# Reshaping an antibody against a Klebsiella Fur family regulator

The target is a Fur family transcriptional regulator from Klebsiella pneumoniae.

Target sequence: MIESKKIRISPLRERVYNFVSHAKEKGPSAYQILELMKKYNPNAKPATVYRSLDYLQQAGIIVKIECCSKFIKKNNLSSDV

Starting antibody Fv, with heavy (HC) and light (LC) chains each numbered sequentially: VH: QVQLQQSGAELSKPGASVKMSCKASGYTSTLYLMHWIKQRPGQGLEWIGYIYPENGHTEYNQNFKDKATLTADKSSSTAYMELSSLTSEDSAVYYCARDSVSIDYWGQGTTLTVSS VL: DIQLTQSPSSLAVSAGDNVTMSCKSSQSVYDEDEGKDELAWYQQKPGQSPKLLIYWADTRHSGVPDRFTGSGSGTDFTLTISRVQVEDLAIYYCHQSDDLTTFGGGTKLEIK

Predicted structure:
Amino acid sequence: MIESKKIRISPLRERVYNFVSHAKEKGPSAYQILELMKKYNPNAKPATVYRSLDYLQQAGIIVKIECCSKFIKKNNLSSDV
Amino acid sequence: QVQLQQSGAELSKPGASVKMSCKASGYTSTLYLMHWIKQRPGQGLEWIGYIYPENGHTEYNQNFKDKATLTADKSSSTAYMELSSLTSEDSAVYYCARDSVSIDYWGQGTTLTVSS
Amino acid sequence: DIQLTQSPSSLAVSAGDNVTMSCKSSQSVYDEDEGKDELAWYQQKPGQSPKLLIYWADTRHSGVPDRFTGSGSGTDFTLTISRVQVEDLAIYYCHQSDDLTTFGGGTKLEIK
């Protein structure tokens, strides 16, 4: 797919996306994603995770639900305002 | 365009505190890390710390832990830095700077002068 | 803390020259999660705020001329400016963001 080939997804960004896309209900917060990352890399840095969330959101792959500070993949809200 | 507009120059006395601001526009400011950097006249760049405005998470340079306090107001897209117990060593230009893949945009700087 | 040592502290060259400056870190700045060296280069012209030139060691930021080249890995990094122009008069800082954030001491480039 041309959109996915144009966007270079690092292993970090893919892992963060997977945490967001496989989360139940409202999706995870930034803190929850950091905690999940630390299970794979105990030395995971907060800034690295935050930069990945910012990248994925700017690329239009995930969105933040403002009321709850949670992140979900963009395809989950097909008819939101 | 991304813009970081910092508050105006400050003149303070030793022992006082000062709070300066950094208003972000041209992007969704609640996501990106906001760094604060000190530069004394004729000197290099010294990192103070960052805040992630989305959740308020801060990290500080050890040398500034008892000097600087970083906060952010998501509703106004504004980050703040408070410097306490001012001395002449705190006289400097202070920058706020956005971090996307790296620090990519800098404010114009706020000059603080601490006069005895 | 990761310390960055830049060399030389200053240099003066003629317009049209090629220049190389070094940044050496006290430990690796390779971010295993990102798969990149978290090393950036900044240009600060007199009286101005710093501007990003290079990130991830060798990636130019948008709008940066291709005569600015970053290279290196791990602990040893280089900024090369080919065909230096008068407007390149500035102080150049390296910066790491693998473990918190640290700036190098800067390299001052003067033209003639």

All structures and binding outcomes here are computed predictions, not measurements.

## Around target Arg51

Problem: HC Asp99 forms a salt bridge with target Arg51, which LC Ser97 grazes. Does HC Asp99→Trp + LC Ser97→Asp gain affinity?

Solution: No, predicted affinity falls sharply, and no reliable pose emerges. Trading a charge partner for a bulky ring may explain it.

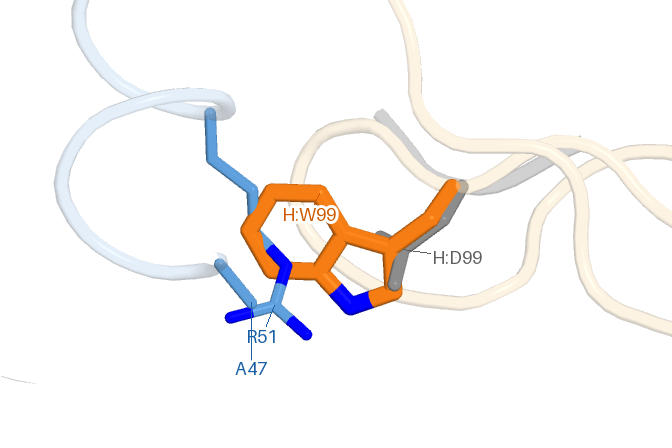
HC Asp99→Trp on the earlier pose near target Ala47 and Arg51, with the old side chain gray, the new one orange and target residues blue. Here and below, any dashes link polar atoms that lie close in one sampled model; the text follows the consensus of the predictions, so the two can differ.

Problem: HC Tyr52 rests against target Tyr50 and hydrogen-bonds to target Asp54, while LC Ser97 borders target Arg51. Good or bad for binding: HC Tyr52→His + LC Ser97→Arg?

Solution: Bad, by prediction. Histidine keeps both contacts, but the new arginine presses against target Arg51, so repulsion is a likely cost.

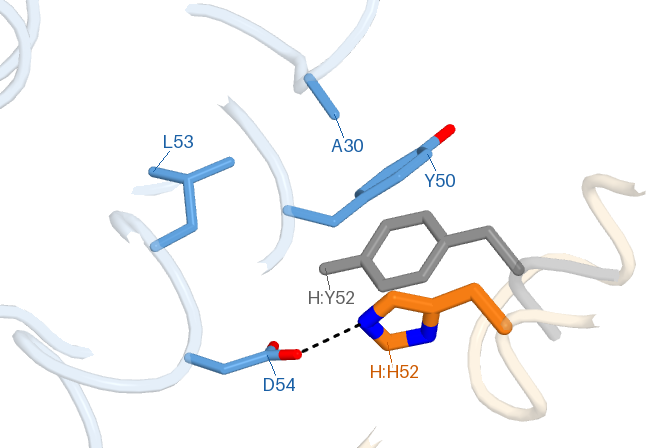
HC Tyr52→His near target Tyr50 and Asp54.

Problem: HC Thr30 hydrogen-bonds to target Lys64, and HC Leu33 nestles against target Ala47 and Tyr50. Is HC Thr30→Tyr + HC Leu33→Val worth pursuing?

Solution: No, it is predicted to bind far worse, with no dependable placement. Tyrosine may be too large for its spot, or valine too short.

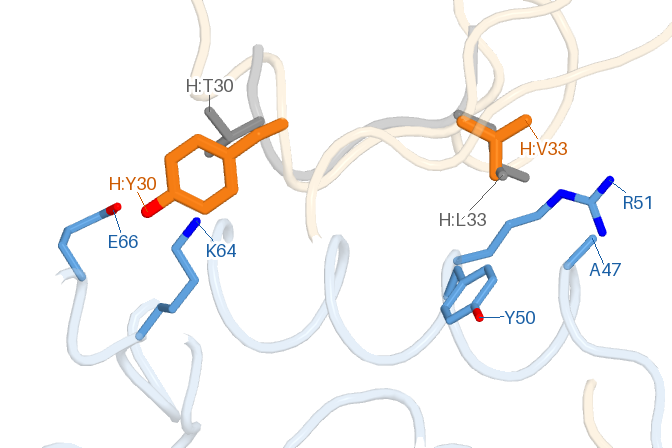
HC Thr30→Tyr + HC Leu33→Val on the earlier pose, near target Ala47, Tyr50 and Lys64.

Problem: HC Glu54 touches target Lys64 and hydrogen-bonds to target Ser69, while HC Asp99 pairs with target Arg51. Would HC Glu54→Arg + HC Asp99→Ala lose grip?

Solution: Yes, the modelled grip loosens greatly, and the pose is uncertain. Both swaps remove an acid beside a positive target residue, probably spoiling the charge match.

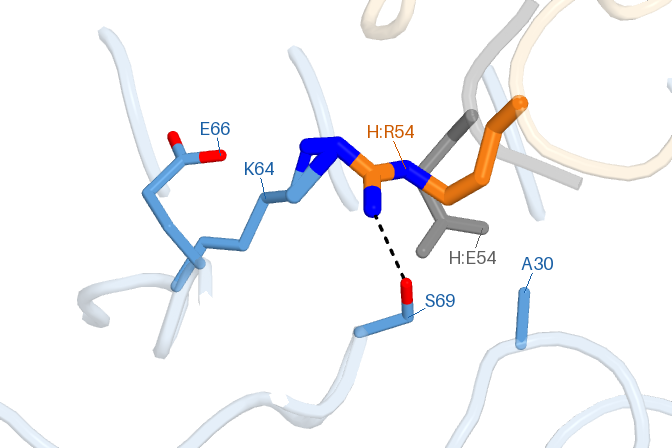
HC Glu54→Arg near target Lys64, Glu66 and Ser69.

## The face bearing target Tyr50 and Asp54

Problem: HC His57 contacts target Tyr31 and Pro46 and hydrogen-bonds to target Tyr50. LC Glu34 touches target Leu12 and pairs with target Arg13. Does HC His57→Leu + LC Glu34→Gln favour binding or disfavour it?

Solution: It strongly disfavours predicted binding, leaving no trustworthy pose. Leucine cannot make the hydrogen bond, nor glutamine the salt bridge, and either loss could matter.

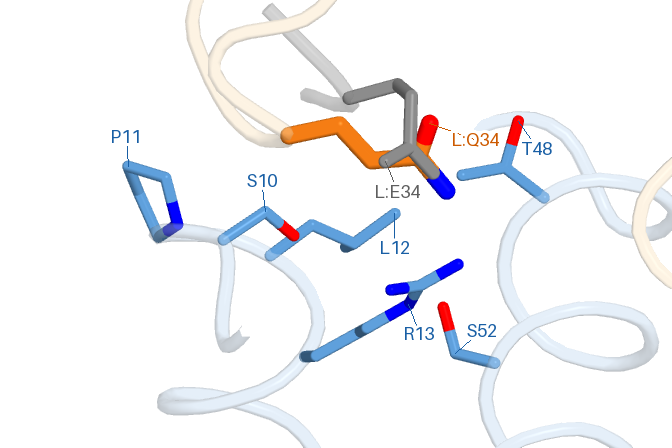
LC Glu34→Gln near target Leu12 and Arg13.

Problem: HC Asn55 and His57 both touch target Tyr31 and hydrogen-bond to target Tyr50. Does HC Asn55→Phe + HC His57→Met raise affinity?

Solution: No, computed affinity drops steeply, and the antibody has no clear placement. Losing both polar partners of target Tyr50 together may be too much.

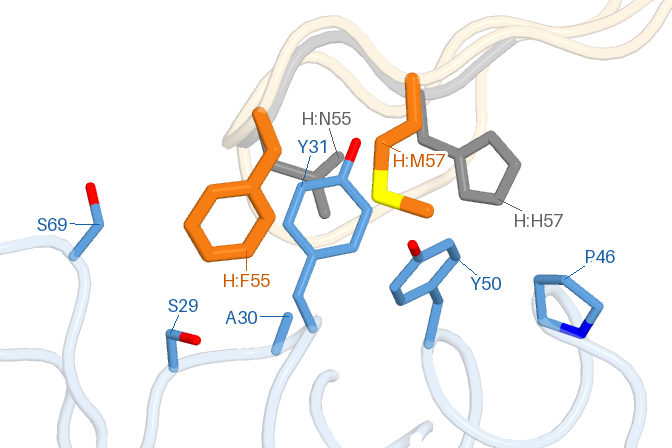
HC Asn55→Phe + HC His57→Met on the earlier pose, near target Tyr31, Pro46 and Tyr50.

Problem: HC Leu33 sits against target Ala47 and Tyr50, and HC Glu54 meets target Lys64 and Ser69. Good or bad for binding: HC Leu33→Met + HC Glu54→Leu?

Solution: Very bad, in the prediction. No reliable contacts show why, though leucine seems a poor partner for lysine and serine.

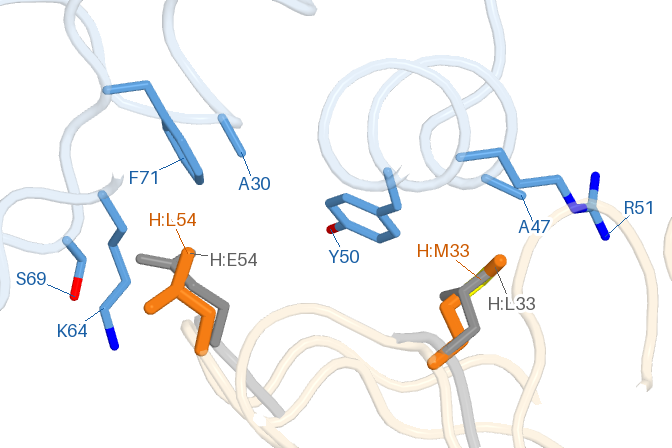
HC Leu33→Met + HC Glu54→Leu near target Tyr50, Lys64 and Ser69.

Problem: HC Leu31 leans on target Gln57, while HC Tyr32 covers target Asp54 and hydrogen-bonds to target Gln58. Is HC Leu31→Asp + HC Tyr32→Ser worth pursuing?

Solution: Yes, this design is predicted to bind better and replaces the start as the running best. HC Asp31 forms a salt bridge with target Lys64, and HC Ser32 and Ser100 hydrogen-bond to target Asp54, although HC Tyr52 stops doing so. Small polar groups seem to suit this charged patch.

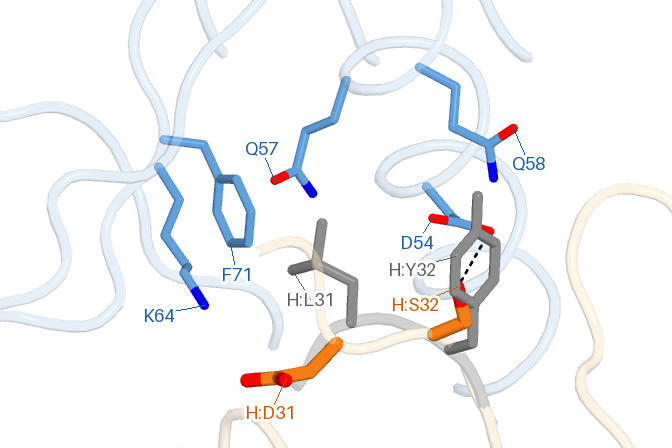
HC Leu31→Asp + HC Tyr32→Ser near target Asp54, Gln57, Gln58 and Lys64.

Problem: HC Tyr52 lies against target Tyr50, and HC Glu54 reaches target Lys64 and Ser69. Would HC Tyr52→Asp + HC Glu54→Asp lose grip?

Solution: Yes, the predicted grip is far looser, with no convincing pose. Lost ring packing or the shorter acid's reach could be responsible.

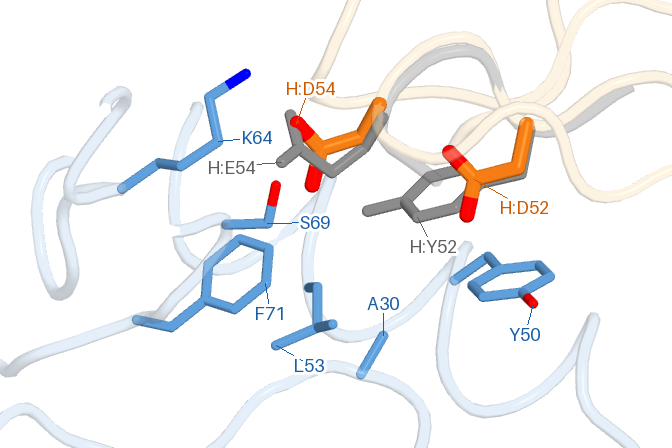
HC Tyr52→Asp + HC Glu54→Asp on the earlier pose, near target Tyr50, Lys64 and Ser69.

Problem: HC Asn55 hydrogen-bonds to target Tyr50, and HC Ser100 to target Asp54 and Gln58. Does HC Asn55→Asp + HC Ser100→Asp favour binding or disfavour it?

Solution: It heavily disfavours modelled binding. HC Asp55 only brushes target Tyr50, and HC Asp100 sits near target Asp54, probably replacing a hydrogen bond with repulsion.

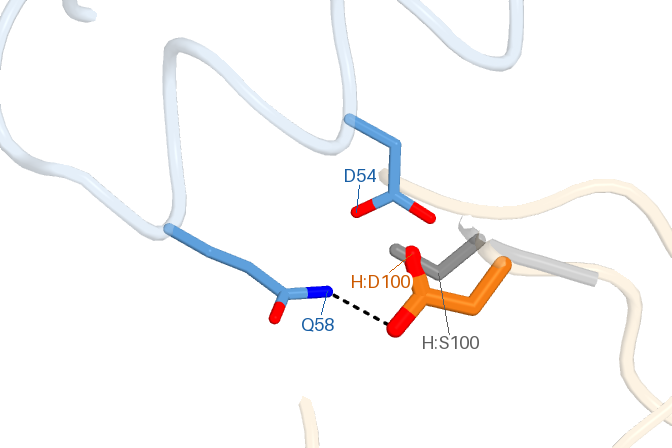
HC Ser100→Asp near target Asp54 and Gln58.

Problem: HC Tyr52 contacts target Tyr50, and LC Ser97 skims target Arg51. Is HC Tyr52→Val + LC Ser97→Arg a gain in affinity?

Solution: No, expected affinity is much lower. Valine still touches target Tyr50, but the arginine again crowds target Arg51. Repulsion may compound the loss of the ring.

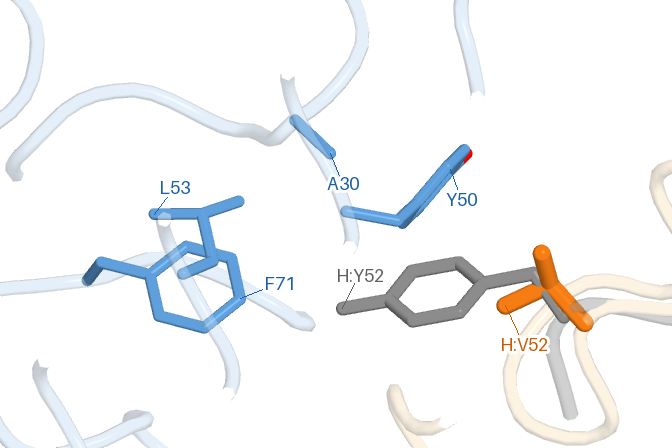
HC Tyr52→Val near target Ala30 and Tyr50.

Problem: HC Asp99 pairs with target Arg51, while LC Asp33 touches target Met37 and hydrogen-bonds to target Asn41. Good or bad for binding: HC Asp99→Thr + LC Asp33→Pro?

Solution: Bad, as computed. Threonine touches target Arg51 without the salt bridge. LC Glu38 picks up that arginine and the proline gains a backbone hydrogen bond with target Leu12, but these apparently fail to compensate. HC Ser32 and Ser100 also lose their bonds to target Asp54.

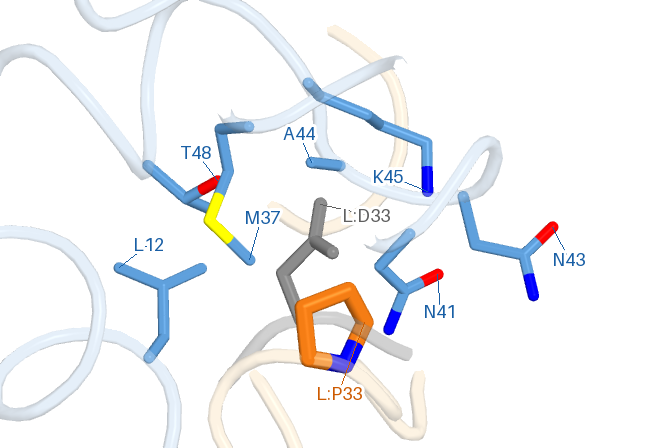
LC Asp33→Pro near target Leu12, Met37 and Asn41.

Problem: HC Tyr52 abuts target Tyr50, and HC Ser100 bonds to target Asp54 and Gln58. Is HC Tyr52→Lys + HC Ser100→Lys worth pursuing?

Solution: No, predicted binding is far worse, and the pose is unresolved. Despite the nearby target acid, long lysines may simply not fit.

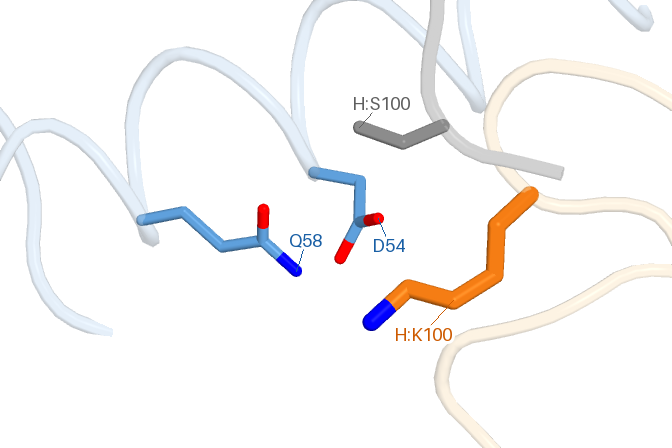
HC Ser100→Lys near target Asp54 and Gln58.

## The target's N-terminal region and the Tyr50 patch

Problem: LC Asp33 contacts target Met37 and Asn41, while LC Lys36 has no consistent target partner. Would LC Asp33→Glu + LC Lys36→His lose grip?

Solution: No, the predicted grip tightens, making this design the running best. LC Glu33 forms a salt bridge with target Arg15 and backbone hydrogen bonds with target Ser10 and Leu12, while still bonding to target Asn41. LC His36 merely grazes target Arg13. The acid's extra reach plausibly helps, though neither swap is tested alone.

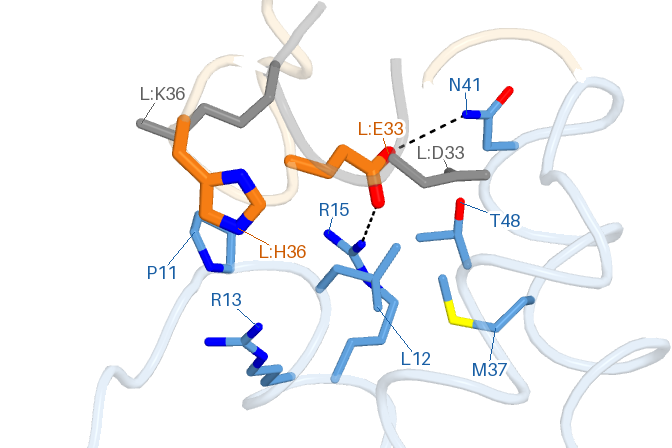
LC Asp33→Glu + LC Lys36→His near target Leu12, Arg13, Arg15 and Asn41.

Problem: HC Thr28 scarcely reaches target Glu66, and LC Gly35 makes no lasting target contact. Does HC Thr28→Asn + LC Gly35→Glu favour binding or disfavour it?

Solution: It favours predicted binding, and both swaps join the running best. HC Asn28 hydrogen-bonds to target Glu66. LC Glu35 rests on target Pro11 and makes a backbone hydrogen bond with target Arg8. Engaging nearly idle positions probably extends the interface.

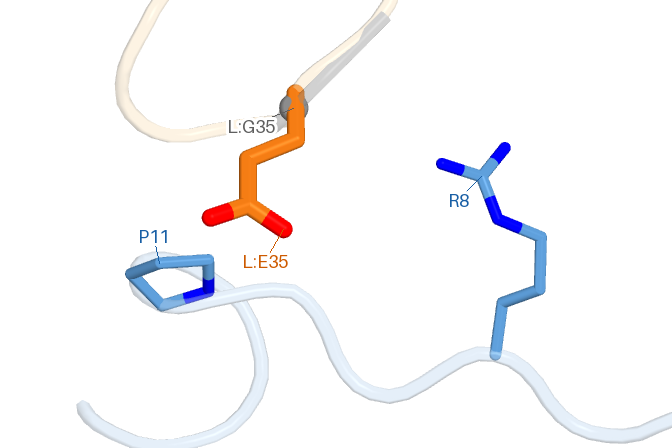
LC Gly35→Glu near target Arg8 and Pro11.

Problem: HC Asn55 hydrogen-bonds to target Tyr50, and HC Val101 leans on target Tyr55. Does HC Asn55→Ile + HC Val101→Asp gain affinity?

Solution: No, computed affinity is about the same, so the running best stands. Isoleucine fits against target Ala30, Tyr31 and Tyr50, and aspartate forms a salt bridge with target Arg13. These gains seem to offset the contacts surrendered.

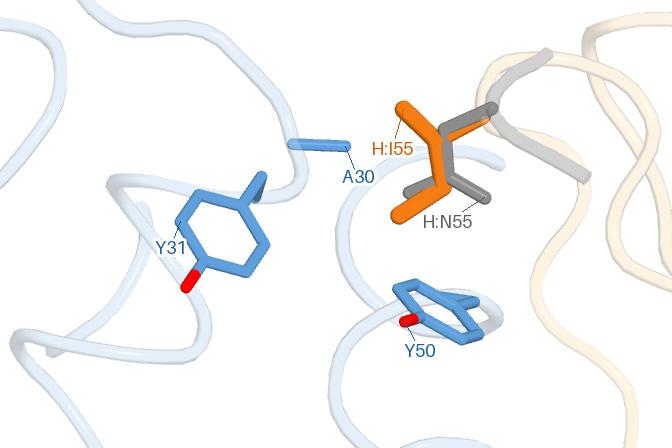
HC Asn55→Ile near target Ala30, Tyr31 and Tyr50.

Problem: HC Leu33 touches target Ala47 and Tyr50, while LC Arg60 has no regular target contact. Good or bad for binding: HC Leu33→Phe + LC Arg60→Ser?

Solution: Bad, according to the prediction. Phenylalanine adds contact with target Arg51, but HC Tyr50 and Asn55 lose hydrogen bonds to the target. The larger ring may displace its neighbours.

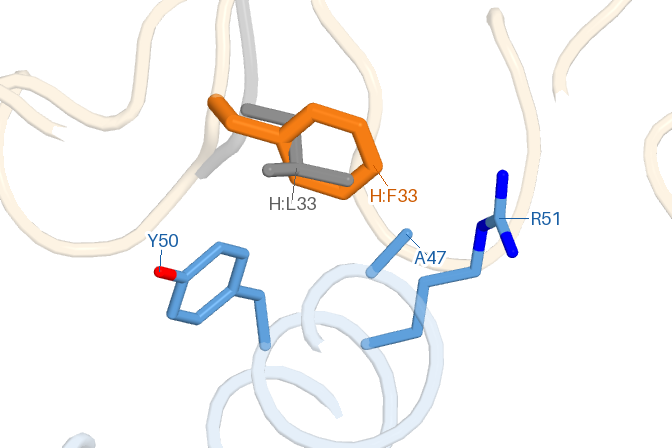
HC Leu33→Phe near target Ala47, Tyr50 and Arg51.

Problem: HC Asn55 bonds to target Tyr50, and LC His36 brushes target Arg8 and Arg13. Is HC Asn55→Leu + LC His36→Ser worth pursuing?

Solution: Not for predicted binding, which is essentially unchanged, so neither swap is kept. Serine grazes target Arg8, and leucine settles against target Ala30, Tyr31 and Tyr50. Hydrophobic packing again appears to stand in for the hydrogen bond.

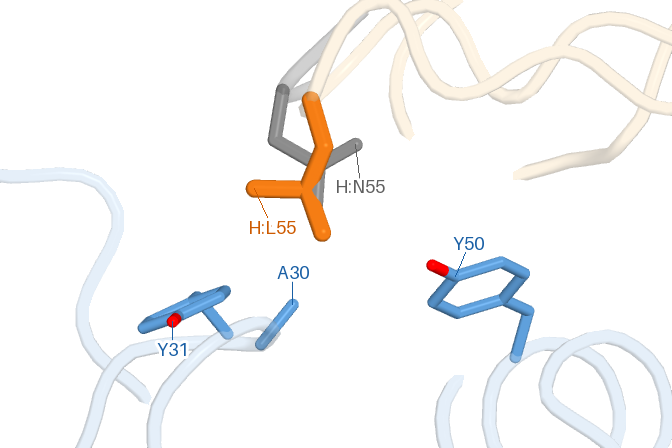
HC Asn55→Leu near target Ala30, Tyr31 and Tyr50.

## The whole interface

The overall best design carries HC Thr28→Asn + HC Leu31→Asp + HC Tyr32→Ser + LC Asp33→Glu + LC Gly35→Glu + LC Lys36→His. It is predicted to bind far better than the start, with a confidently modelled interface.

Final sequence: VH: QVQLQQSGAELSKPGASVKMSCKASGYNSTDSLMHWIKQRPGQGLEWIGYIYPENGHTEYNQNFKDKATLTADKSSSTAYMELSSLTSEDSAVYYCARDSVSIDYWGQGTTLTVSS VL: DIQLTQSPSSLAVSAGDNVTMSCKSSQSVYDEEEEHDELAWYQQKPGQSPKLLIYWADTRHSGVPDRFTGSGSGTDFTLTISRVQVEDLAIYYCHQSDDLTTFGGGTKLEIK

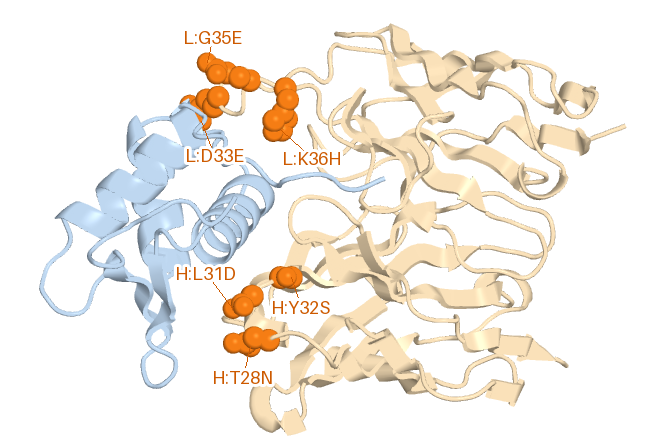
The final complex, with the target pale blue, the binder pale orange and side chains that differ from the start as orange spheres.

What does this target want? Every swap comes paired with another, so preferences at single positions are inferences. The predictions favour acids placed against the target's positive residues: HC Asp99 at target Arg51, HC Asp31 and Glu54 at target Lys64, LC Glu33 at target Arg15, and LC Glu34 at target Arg13. They also favour small hydrogen-bond donors, HC Ser32 and Ser100, at target Asp54, and added contacts from HC Asn28 and LC Glu35.

Around target Tyr50, the favoured set is a medium aliphatic residue, HC Leu33, and the polar rings of HC Tyr52 and His57. HC position 55 is more forgiving, accepting asparagine, isoleucine or leucine while HC His57 remains.

The predictions argue against removing the acids at HC 54 and 99, resizing HC Leu33, placing arginine at LC 97 beside target Arg51, or putting either charge at HC 100. Negative charge alone is not enough: an acid appears to help when its position and length let it reach a partner without disturbing the packing around target Tyr50.